The target is the cold shock domain-containing protein from Gordonia.

Target sequence: MPSTVGTVRVWHSEDGWGVLDSEATPGGAWAHFSEVVGDGFRSLTPGQEVEFEYEERAVDEYPYRANNIRGR

Starting antibody Fv, numbered sequentially along each chain: VH: QITLKESGPTLVKPTQTLTLTCTVSGFSVEFYDINWIRQPPGKALEWLGVIEFDGDKYYNAAFMSRLTITKDNSKNQVVLTMNNMDPVDTATYYCARSLMQKRTYALRYWGQGTLVTVSS VL: DIQMTQSPSSLSASVGDRVTITCKASQDISEFVAWYQQKPGKAPKLLIYDASTLATGVPDRFSGSGYGTDFTFTISSLQPEDIATYFCQQGLEYPLTFGQGTKLEIK

Computed backbone of the complex, before any changes:
């Protein structure tokens, strides 16, 4: 699964999901909190730099799905 | 639009098994926790249990011996099964979606509820 | 299990009044309390979580406070559409447990 670096566009903390932006994922990558690597609270912050694996698998209007998301 | 809807209403005789289906739309049960809660007429809410997004299940010990919660991600459905029903189990039954990735276990979206009546 | 004790059991107030409802947990639950509104024949609606955080879409006349065992829910200026039963819920651990409710009426 290919990997890229991008930023968090938005994070919906009540529902545990958000959207990541990168040059490799035009239109956005949908991110579930369970894909955020680490212990404790699995949450991201808008503007945060992240490394993530991606696949072309649409969720809602977002053409990509993010996996194994790591904060930088 | 996020919705949850319980099947029914249901009339069940004592000792019979209750089966309720919660059908959701606007989200996938693959990614969210679904709880079952009931409310006997004029009484407080009672939490029955939860099936979490990853498939883990937790039950209220008071009901655990006769309660099963399962889900089918492809149908976007969660099923409650409760054996050996008794008239005291007469209540409105709700399915509800938890807040996700929170320290508080709180119930953000609720179904409209379904009346289950247990009588001869 | 953690018990939630609510007071008062019923309350009558006028439009524009400040309304306060309290909830006491049987053990320390930090800030992990939620507050719900329930109208007759309807499902509960989440208003407040983490003691003081307003749920998305809830009017700011609703508020909450507290930590540990003692929690307060407030309606700053009562509106006619606020007639309902209100109840607290501890959200620290399973099983989730609820207060018995406070029935709010307009006089």
């Amino acid at each position: 699964m290919p990997s890229t670096v991008g930023t968090v566009r938005v994070w919906h903390s009540e529902d545990g999901w958000g959207v990541l932006d990168s040059e490799a994922t035009p239109g956005g990558a949908w991110a579930h909190f369970s894909e955020v690597v680490g212990d404790g609270f699995r949450s991201l912050t808008p503007g945060q730099e992240v490394e993530f694996e991606y696949e072309e698998r649409a969720v809602d209007e977002y053409p990509y799905r993010a996996n194994n998301i790591r904060g930088r | 639009q996020i919705t949850l809807k319980e099947s029914g209403p249901t009339l069940v005789k004592p000792t019979q098994t209750l089966t309720l289906t919660c059908t959701v739309s606007g989200f996938s049960v693959e990614f969210y926790d679904i709880n079952w809660i009931r409310q006997p007429p004029g009484k407080a809410l009672e939490w029955l249990g939860v099936i979490e997004f990853d498939g883990d299940k937790y039950y209220n010990a008071a009901f655990m011996s006769r309660l099963t919660i399962t889900k089918d991600n492809s149908k976007n459905q969660v099923v409650l099964t409760m054996n050996n029903m008794d008239p005291v189990d007469t209540a409105t039954y709700y399915c509800a979606r938890s807040l996700m990735q929170k320290r508080t276990y709180a119930l953000r979206y609720w179904g409209q509820g379904t009346l289950v009546t247990v009588s001869s | 299990d953690i018990q939630m004790t609510q007071s008062p059991s019923s309350l009558s107030a006028s439009v524009g009044d400040r309304v306060t409802i309290t909830c006491k947990a049987s053990q320390d639950i930090s800030e992990f309390v939620a507050w719900y509104q329930q109208k007759p024949g309807k499902a509960p609606k989440l208003l407040i979580y983490d003691a003081s955080t307003l749920a998305t879409g809830v009017p700011d006349r609703f508020s909450g406070s507290g930590y540990g065992t003692d929690f307060t829910f407030t309606i700053s200026s009562l509106q006619p559409e606020d007639i309902a039963t209100y109840f607290c819920q501890q959200g620290l651990e399973y099983p989730l447990t609820f207060g018995q409710g406070t029935k709010l009426e307009i006089k």

All structures and all effects on binding described here are computed, not measured.

## Design 1

Is heavy F31L + heavy L99I + light Y49R an improvement over the starting parent?

Result: No, it is a predicted step backward. In the parent, heavy F31 rests against target W30, H32 and R65. Heavy L99 and light Y49 both meet target E14, the tyrosine with a hydrogen bond. The variant cannot be placed reliably on the target, and no single substitution can be blamed.

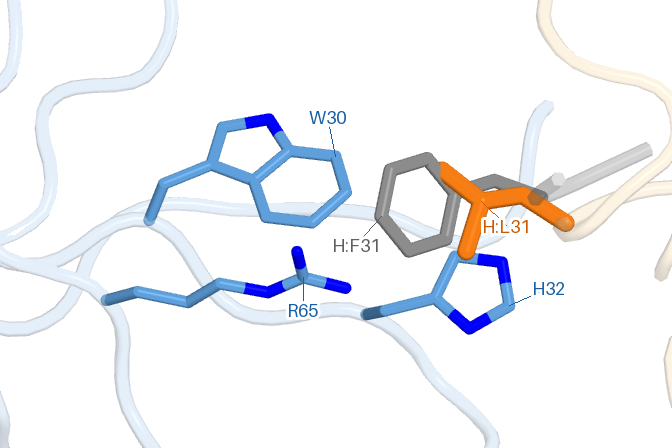
Heavy F31L beside target W30, H32 and R65, with the old side chain gray, the new one orange and target residues blue. These views use one predicted model apiece and draw its polar contacts as dashes; the discussion ignores those that don't recur across predictions.

## Design 2

Would dropping heavy Y109H mean missing a better binder?

Result: No, it is predicted to bind about the same, so the parent stays. Either ring at this CDR-H3 position only grazes target D15, which suggests little is at stake here.

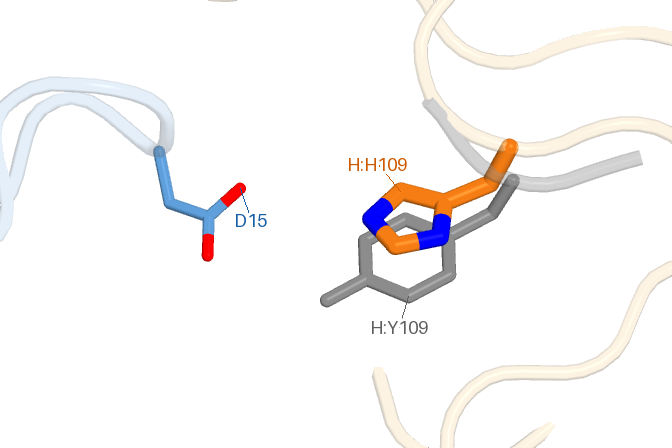
Heavy Y109H beside target D15.

## Design 3

Does heavy F31T + heavy K102R make the association less stable?

Result: Yes, the modelled association is less stable. Threonine removes the CDR-H1 ring lying against target W30, H32 and R65, whereas heavy K102 only brushes target F41. The lost ring is the likelier cause, though the variant has no dependable structure to confirm it.

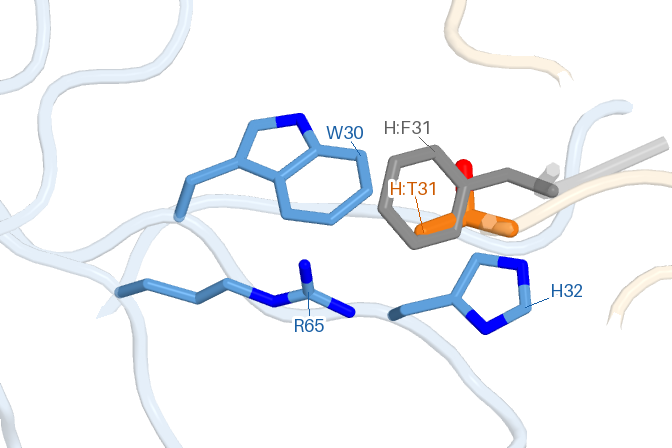
Heavy F31T with target W30, H32 and R65.

## Design 4

Is heavy Y32H likely to gain or lose affinity?

Result: Likely neither; predicted affinity holds, and the parent stays. The CDR-H1 tyrosine packs against target D15 and hydrogen-bonds to its backbone, while histidine hardly reaches it. Heavy M100 gains contact with target G16, which may compensate.

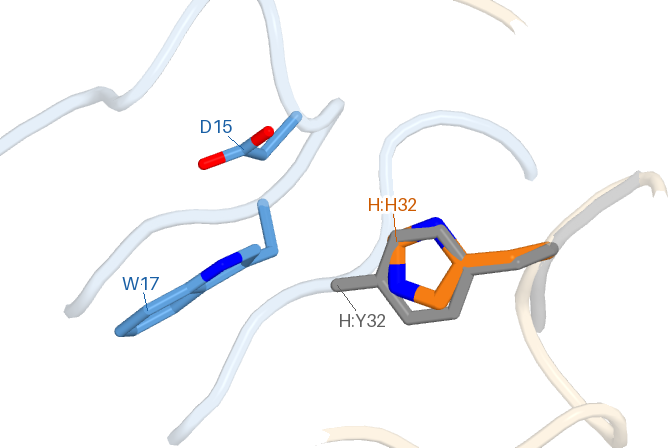
Heavy Y32H near target D15 and W17.

## Design 5

Is heavy F31V an improvement over the parent?

Result: No, predicted binding declines, and the binding mode becomes uncertain. This design isolates heavy position 31. A small, branched valine probably cannot replace the broad face that phenylalanine offers target W30, H32 and R65.

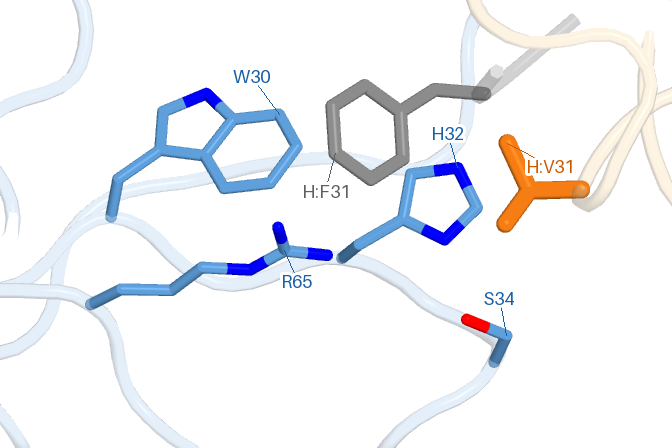
Heavy F31V with target W30, H32, S34 and R65.

## Design 6

Would dropping heavy Y32F mean missing a better binder?

Result: Yes, it is predicted to bind far better and becomes the parent. Removing the hydroxyl costs the hydrogen bond to the backbone of target D15, but the ring still contacts D15 and now meets target W17. A nonpolar ring seems to suit this spot beside tryptophan better than tyrosine or histidine does.

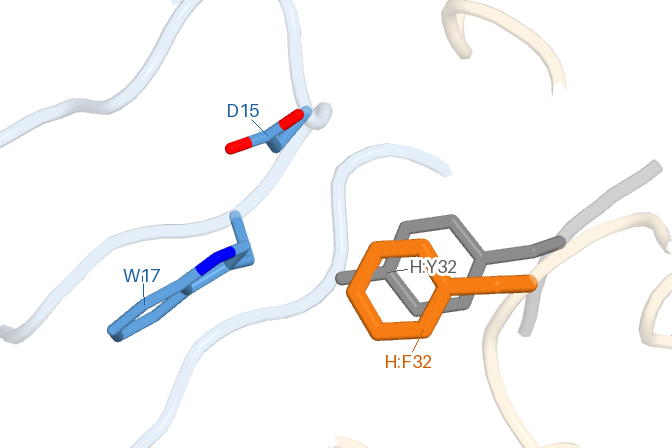
Heavy Y32F near target D15 and W17.

## Design 7

Does heavy M100Q + heavy Q101G + light E31S make the association less stable?

Result: No, the computed association is more stable, and all three carry forward. In CDR-H3, heavy Q100 keeps the backbone hydrogen bond to target E14 and adds one to G16. Glycine gives up heavy Q101's packing and its bond to the backbone of target R42, while heavy K102 gains contact with target S13. Light position 31 makes no lasting contact either way. Glycine may help the loop settle, but the credit cannot be assigned.

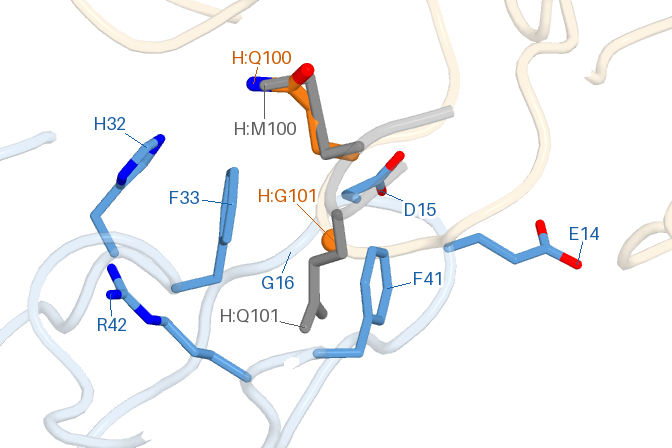
Heavy M100Q + heavy Q101G with target E14, G16, F33, F41 and R42.

## Design 8

Is heavy F31L + heavy Q100H likely to gain or lose affinity?

Result: It is predicted to lose a great deal. No reliable complex emerges. Leucine removes the ring contacting target W30, H32, V59 and R65, and histidine may fit poorly against target D15 and F33. Either could contribute.

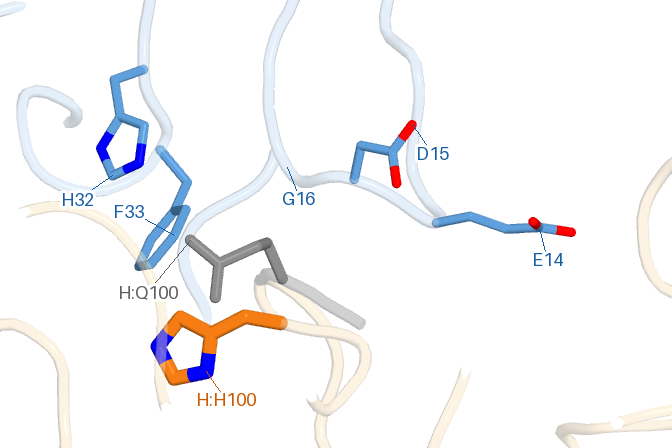
Heavy Q100H with target E14, D15, G16 and F33.

## Design 9

Is heavy F31Y + heavy F53L an improvement over the parent?

Result: No, it is a large predicted step backward. In the parent, heavy F53 in CDR-H2 covers target H32, F33 and S34, sharing H32 with heavy F31. Altering both rings may disrupt this aromatic cluster, though the variant's contacts are uncertain.

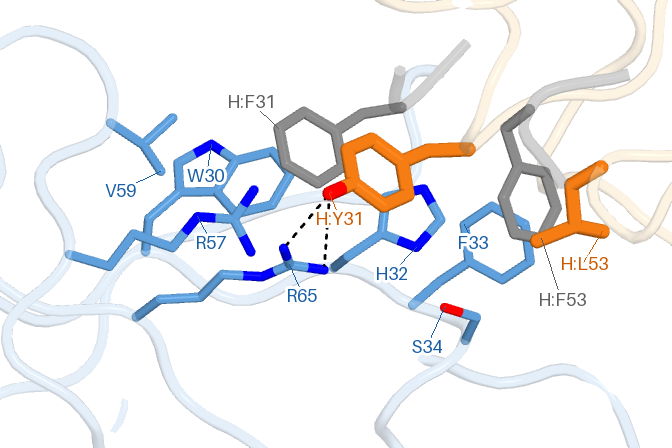
Heavy F31Y + heavy F53L with target W30, H32, F33, S34 and R65.

## Design 10

Would dropping heavy Q100M + heavy K102L mean missing a better binder?

Result: Yes, predicted binding improves, making this the parent. The returning methionine keeps the backbone bonds to target E14 and G16, so these do not require glutamine. Leucine loses lysine's contact with target S13 but stays against F41. A nonpolar partner plausibly suits that ring better, although neither substitution is tested alone.

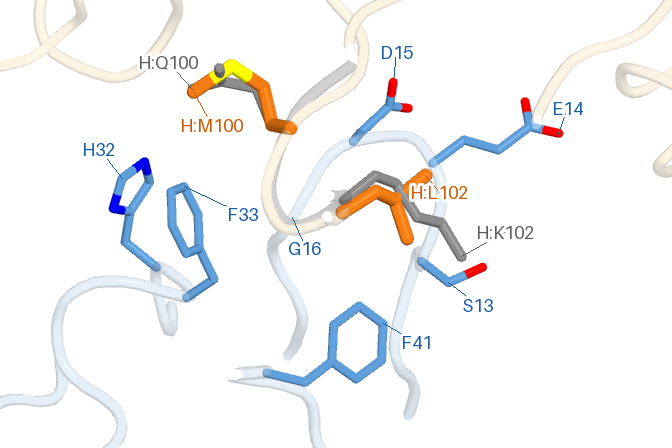
Heavy Q100M + heavy K102L with target S13, E14, G16, F33 and F41.

## Design 11

Does heavy G101Y make the association less stable?

Result: Yes, the modelled association is far less stable. Glycine skims target F33, F41 and R42, whereas tyrosine lies against target S13 and E14 and hydrogen-bonds to the S13 backbone. Heavy M100 loses its bond to target G16, and heavy L102 leaves target F41. The bulky ring appears to displace the loop.

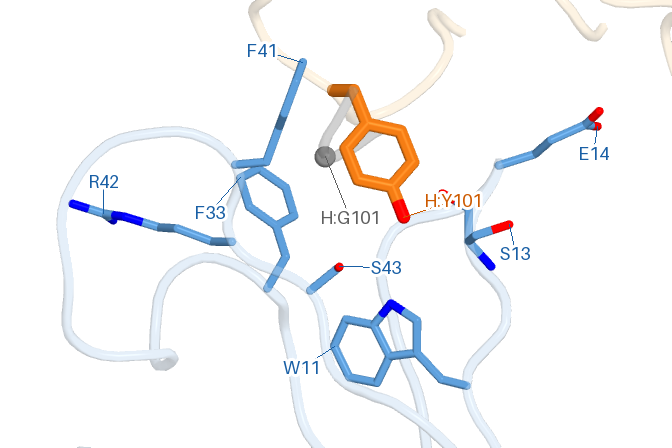
Heavy G101Y with target S13, E14, F33, F41 and R42.

## Design 12

Is heavy F31Y + heavy F32Y + heavy L102E likely to gain or lose affinity?

Result: A large loss is expected. Heavy Y31 loses contact with target V59, heavy Y32 loses target W17, and heavy E102 sets a charge against target F41. The salt bridge from heavy E30 to target R65 also disappears. All three add polarity at largely nonpolar contacts, and one reverses the favorable heavy Y32F.

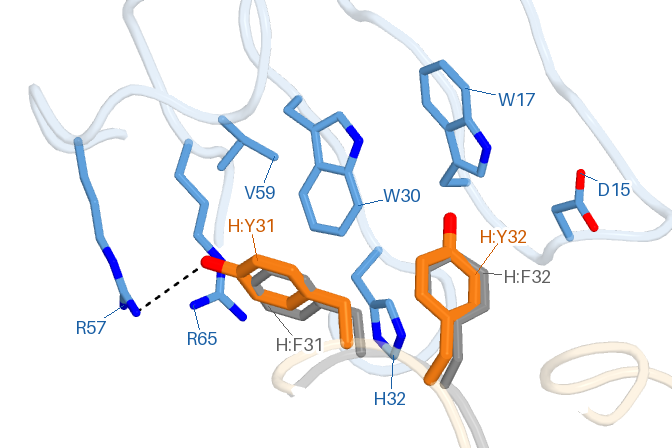
Heavy F31Y + heavy F32Y with target D15, W17, W30, V59 and R65.

## Design 13

Is heavy R97H + light Y49G an improvement over the parent?

Result: No, predicted binding is far worse, with no trustworthy placement. In the parent, heavy R97 forms a salt bridge with target D15, and light Y49, a framework residue, hydrogen-bonds to target E14. A shorter, mostly neutral histidine and a glycine probably leave these acids short of partners.

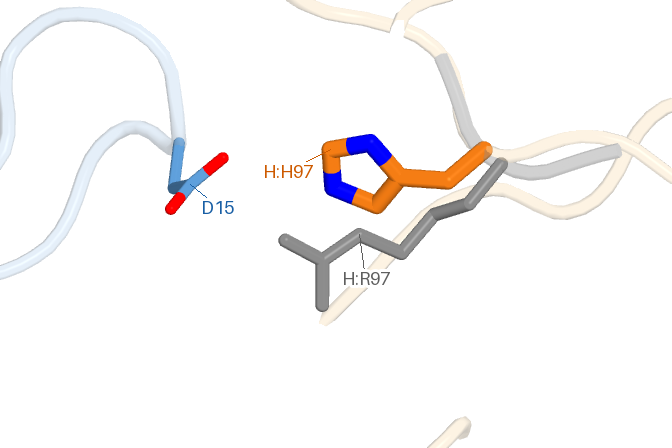
Heavy R97H beside target D15.

## Design 14

Would dropping heavy F53V + heavy L99F + heavy R103W mean missing a better binder?

Result: No, computed binding declines sharply. Valine shrinks the side chain covering target H32, F33 and S34. Large rings replace heavy L99 against target E14 and heavy R103 against target F41. Lost packing and crowding are both plausible, but the complex is too uncertain to tell.

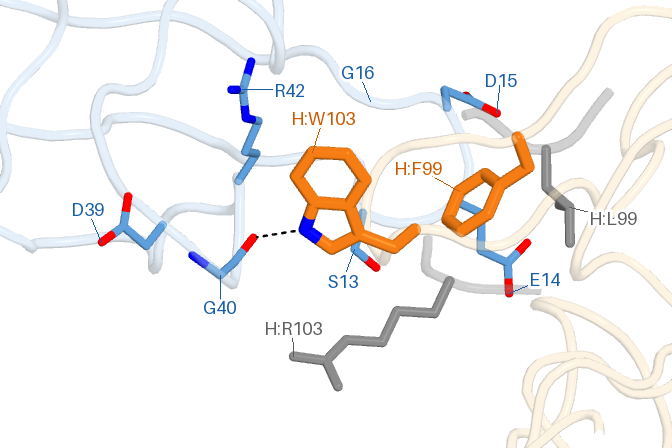
Heavy L99F + heavy R103W with target E14, D15, D39, G40 and R42.

## Design 15

Does heavy F53L + heavy L102G + heavy Y109I make the association less stable?

Result: Yes, it is predicted to be much less stable. The new contacts cannot be read reliably. Losing heavy F53's ring and heavy L102's packing against target F41 probably matters more than changing the peripheral heavy Y109.

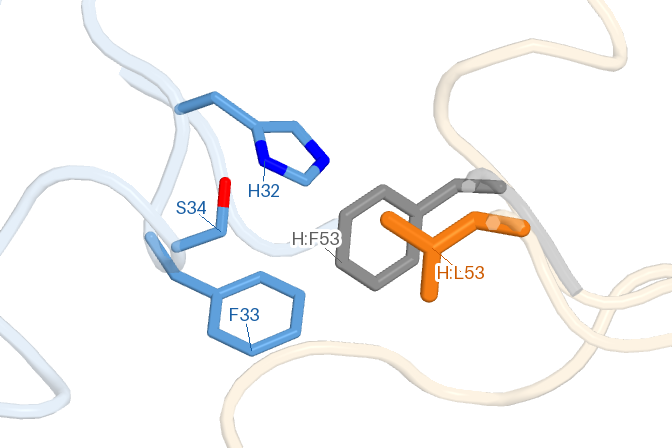
Heavy F53L with target H32, F33 and S34.

## Design 16

Is heavy F32H + heavy D54T + heavy L102R likely to gain or lose affinity?

Result: It is expected to lose affinity. Histidine gives up target W17, and arginine trades target F41 for hydrogen bonds to S13. Heavy position 54 has no consistent contact either way. Elsewhere, heavy E30, M100 and R103 lose their links to target R65, G16 and F41, respectively. The new bonds apparently do not repay these losses.

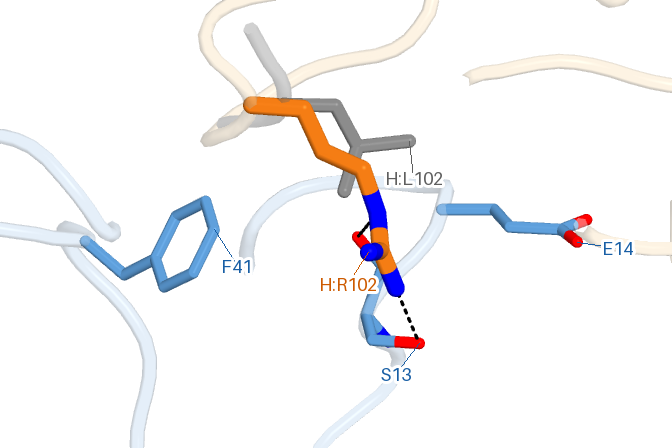
Heavy L102R with target S13, E14 and F41.

## Design 17

Is heavy F53T + heavy G101L an improvement over the parent?

Result: No, predicted binding falls steeply. No clear binding mode remains. Threonine removes the ring over target H32, F33 and S34, while leucine may crowd CDR-H3 as tyrosine seems to at the same position.

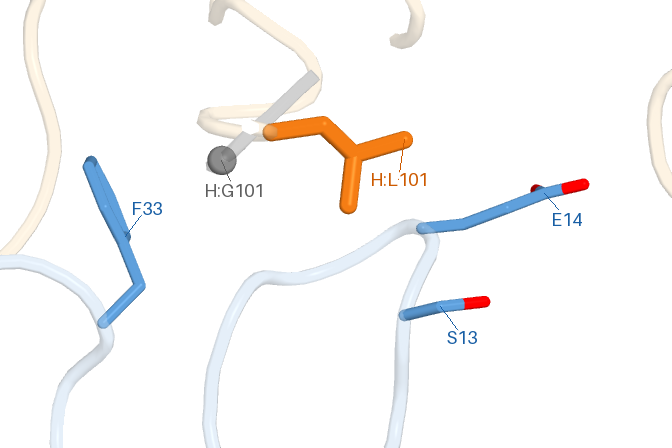
Heavy G101L with target S13, E14 and F33.

## What does this target want?

Design 10 is the overall best and is predicted to bind far better than the start. It carries heavy Y32F + heavy Q101G + heavy K102L + light E31S.

Its sequence: VH: QITLKESGPTLVKPTQTLTLTCTVSGFSVEFFDINWIRQPPGKALEWLGVIEFDGDKYYNAAFMSRLTITKDNSKNQVVLTMNNMDPVDTATYYCARSLMGLRTYALRYWGQGTLVTVSS VL: DIQMTQSPSSLSASVGDRVTITCKASQDISSFVAWYQQKPGKAPKLLIYDASTLATGVPDRFSGSGYGTDFTFTISSLQPEDIATYFCQQGLEYPLTFGQGTKLEIK

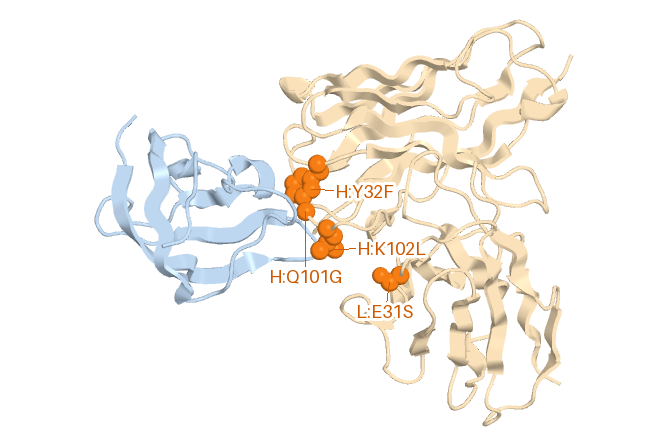
The final complex, with the target pale blue, the binder pale orange and side chains that differ from the start as orange spheres.

The predictions favor phenylalanine at three heavy positions: 31 against target W30, H32, V59 and R65; 32 against target D15 and W17; and 53 against target H32, F33 and S34. Single substitutions support the first two, while position 53 changes only in combinations.

In CDR-H3, they favor glycine at heavy 101, a nonpolar leucine at heavy 102 against target F41, and backbone bonds from heavy 100 to target E14 and G16, which methionine or glutamine can supply.

The best model also gives the target's charges partners. Target D15 pairs with heavy R97, target E14 with heavy R108 and light Y49 and T56, and target R57 and R65 with heavy E30.

The predictions disfavor shrinking the three rings or making them polar, adding bulk at heavy 101, removing the acids' partners, and trading contact with target F41 for hydrogen bonds to target S13.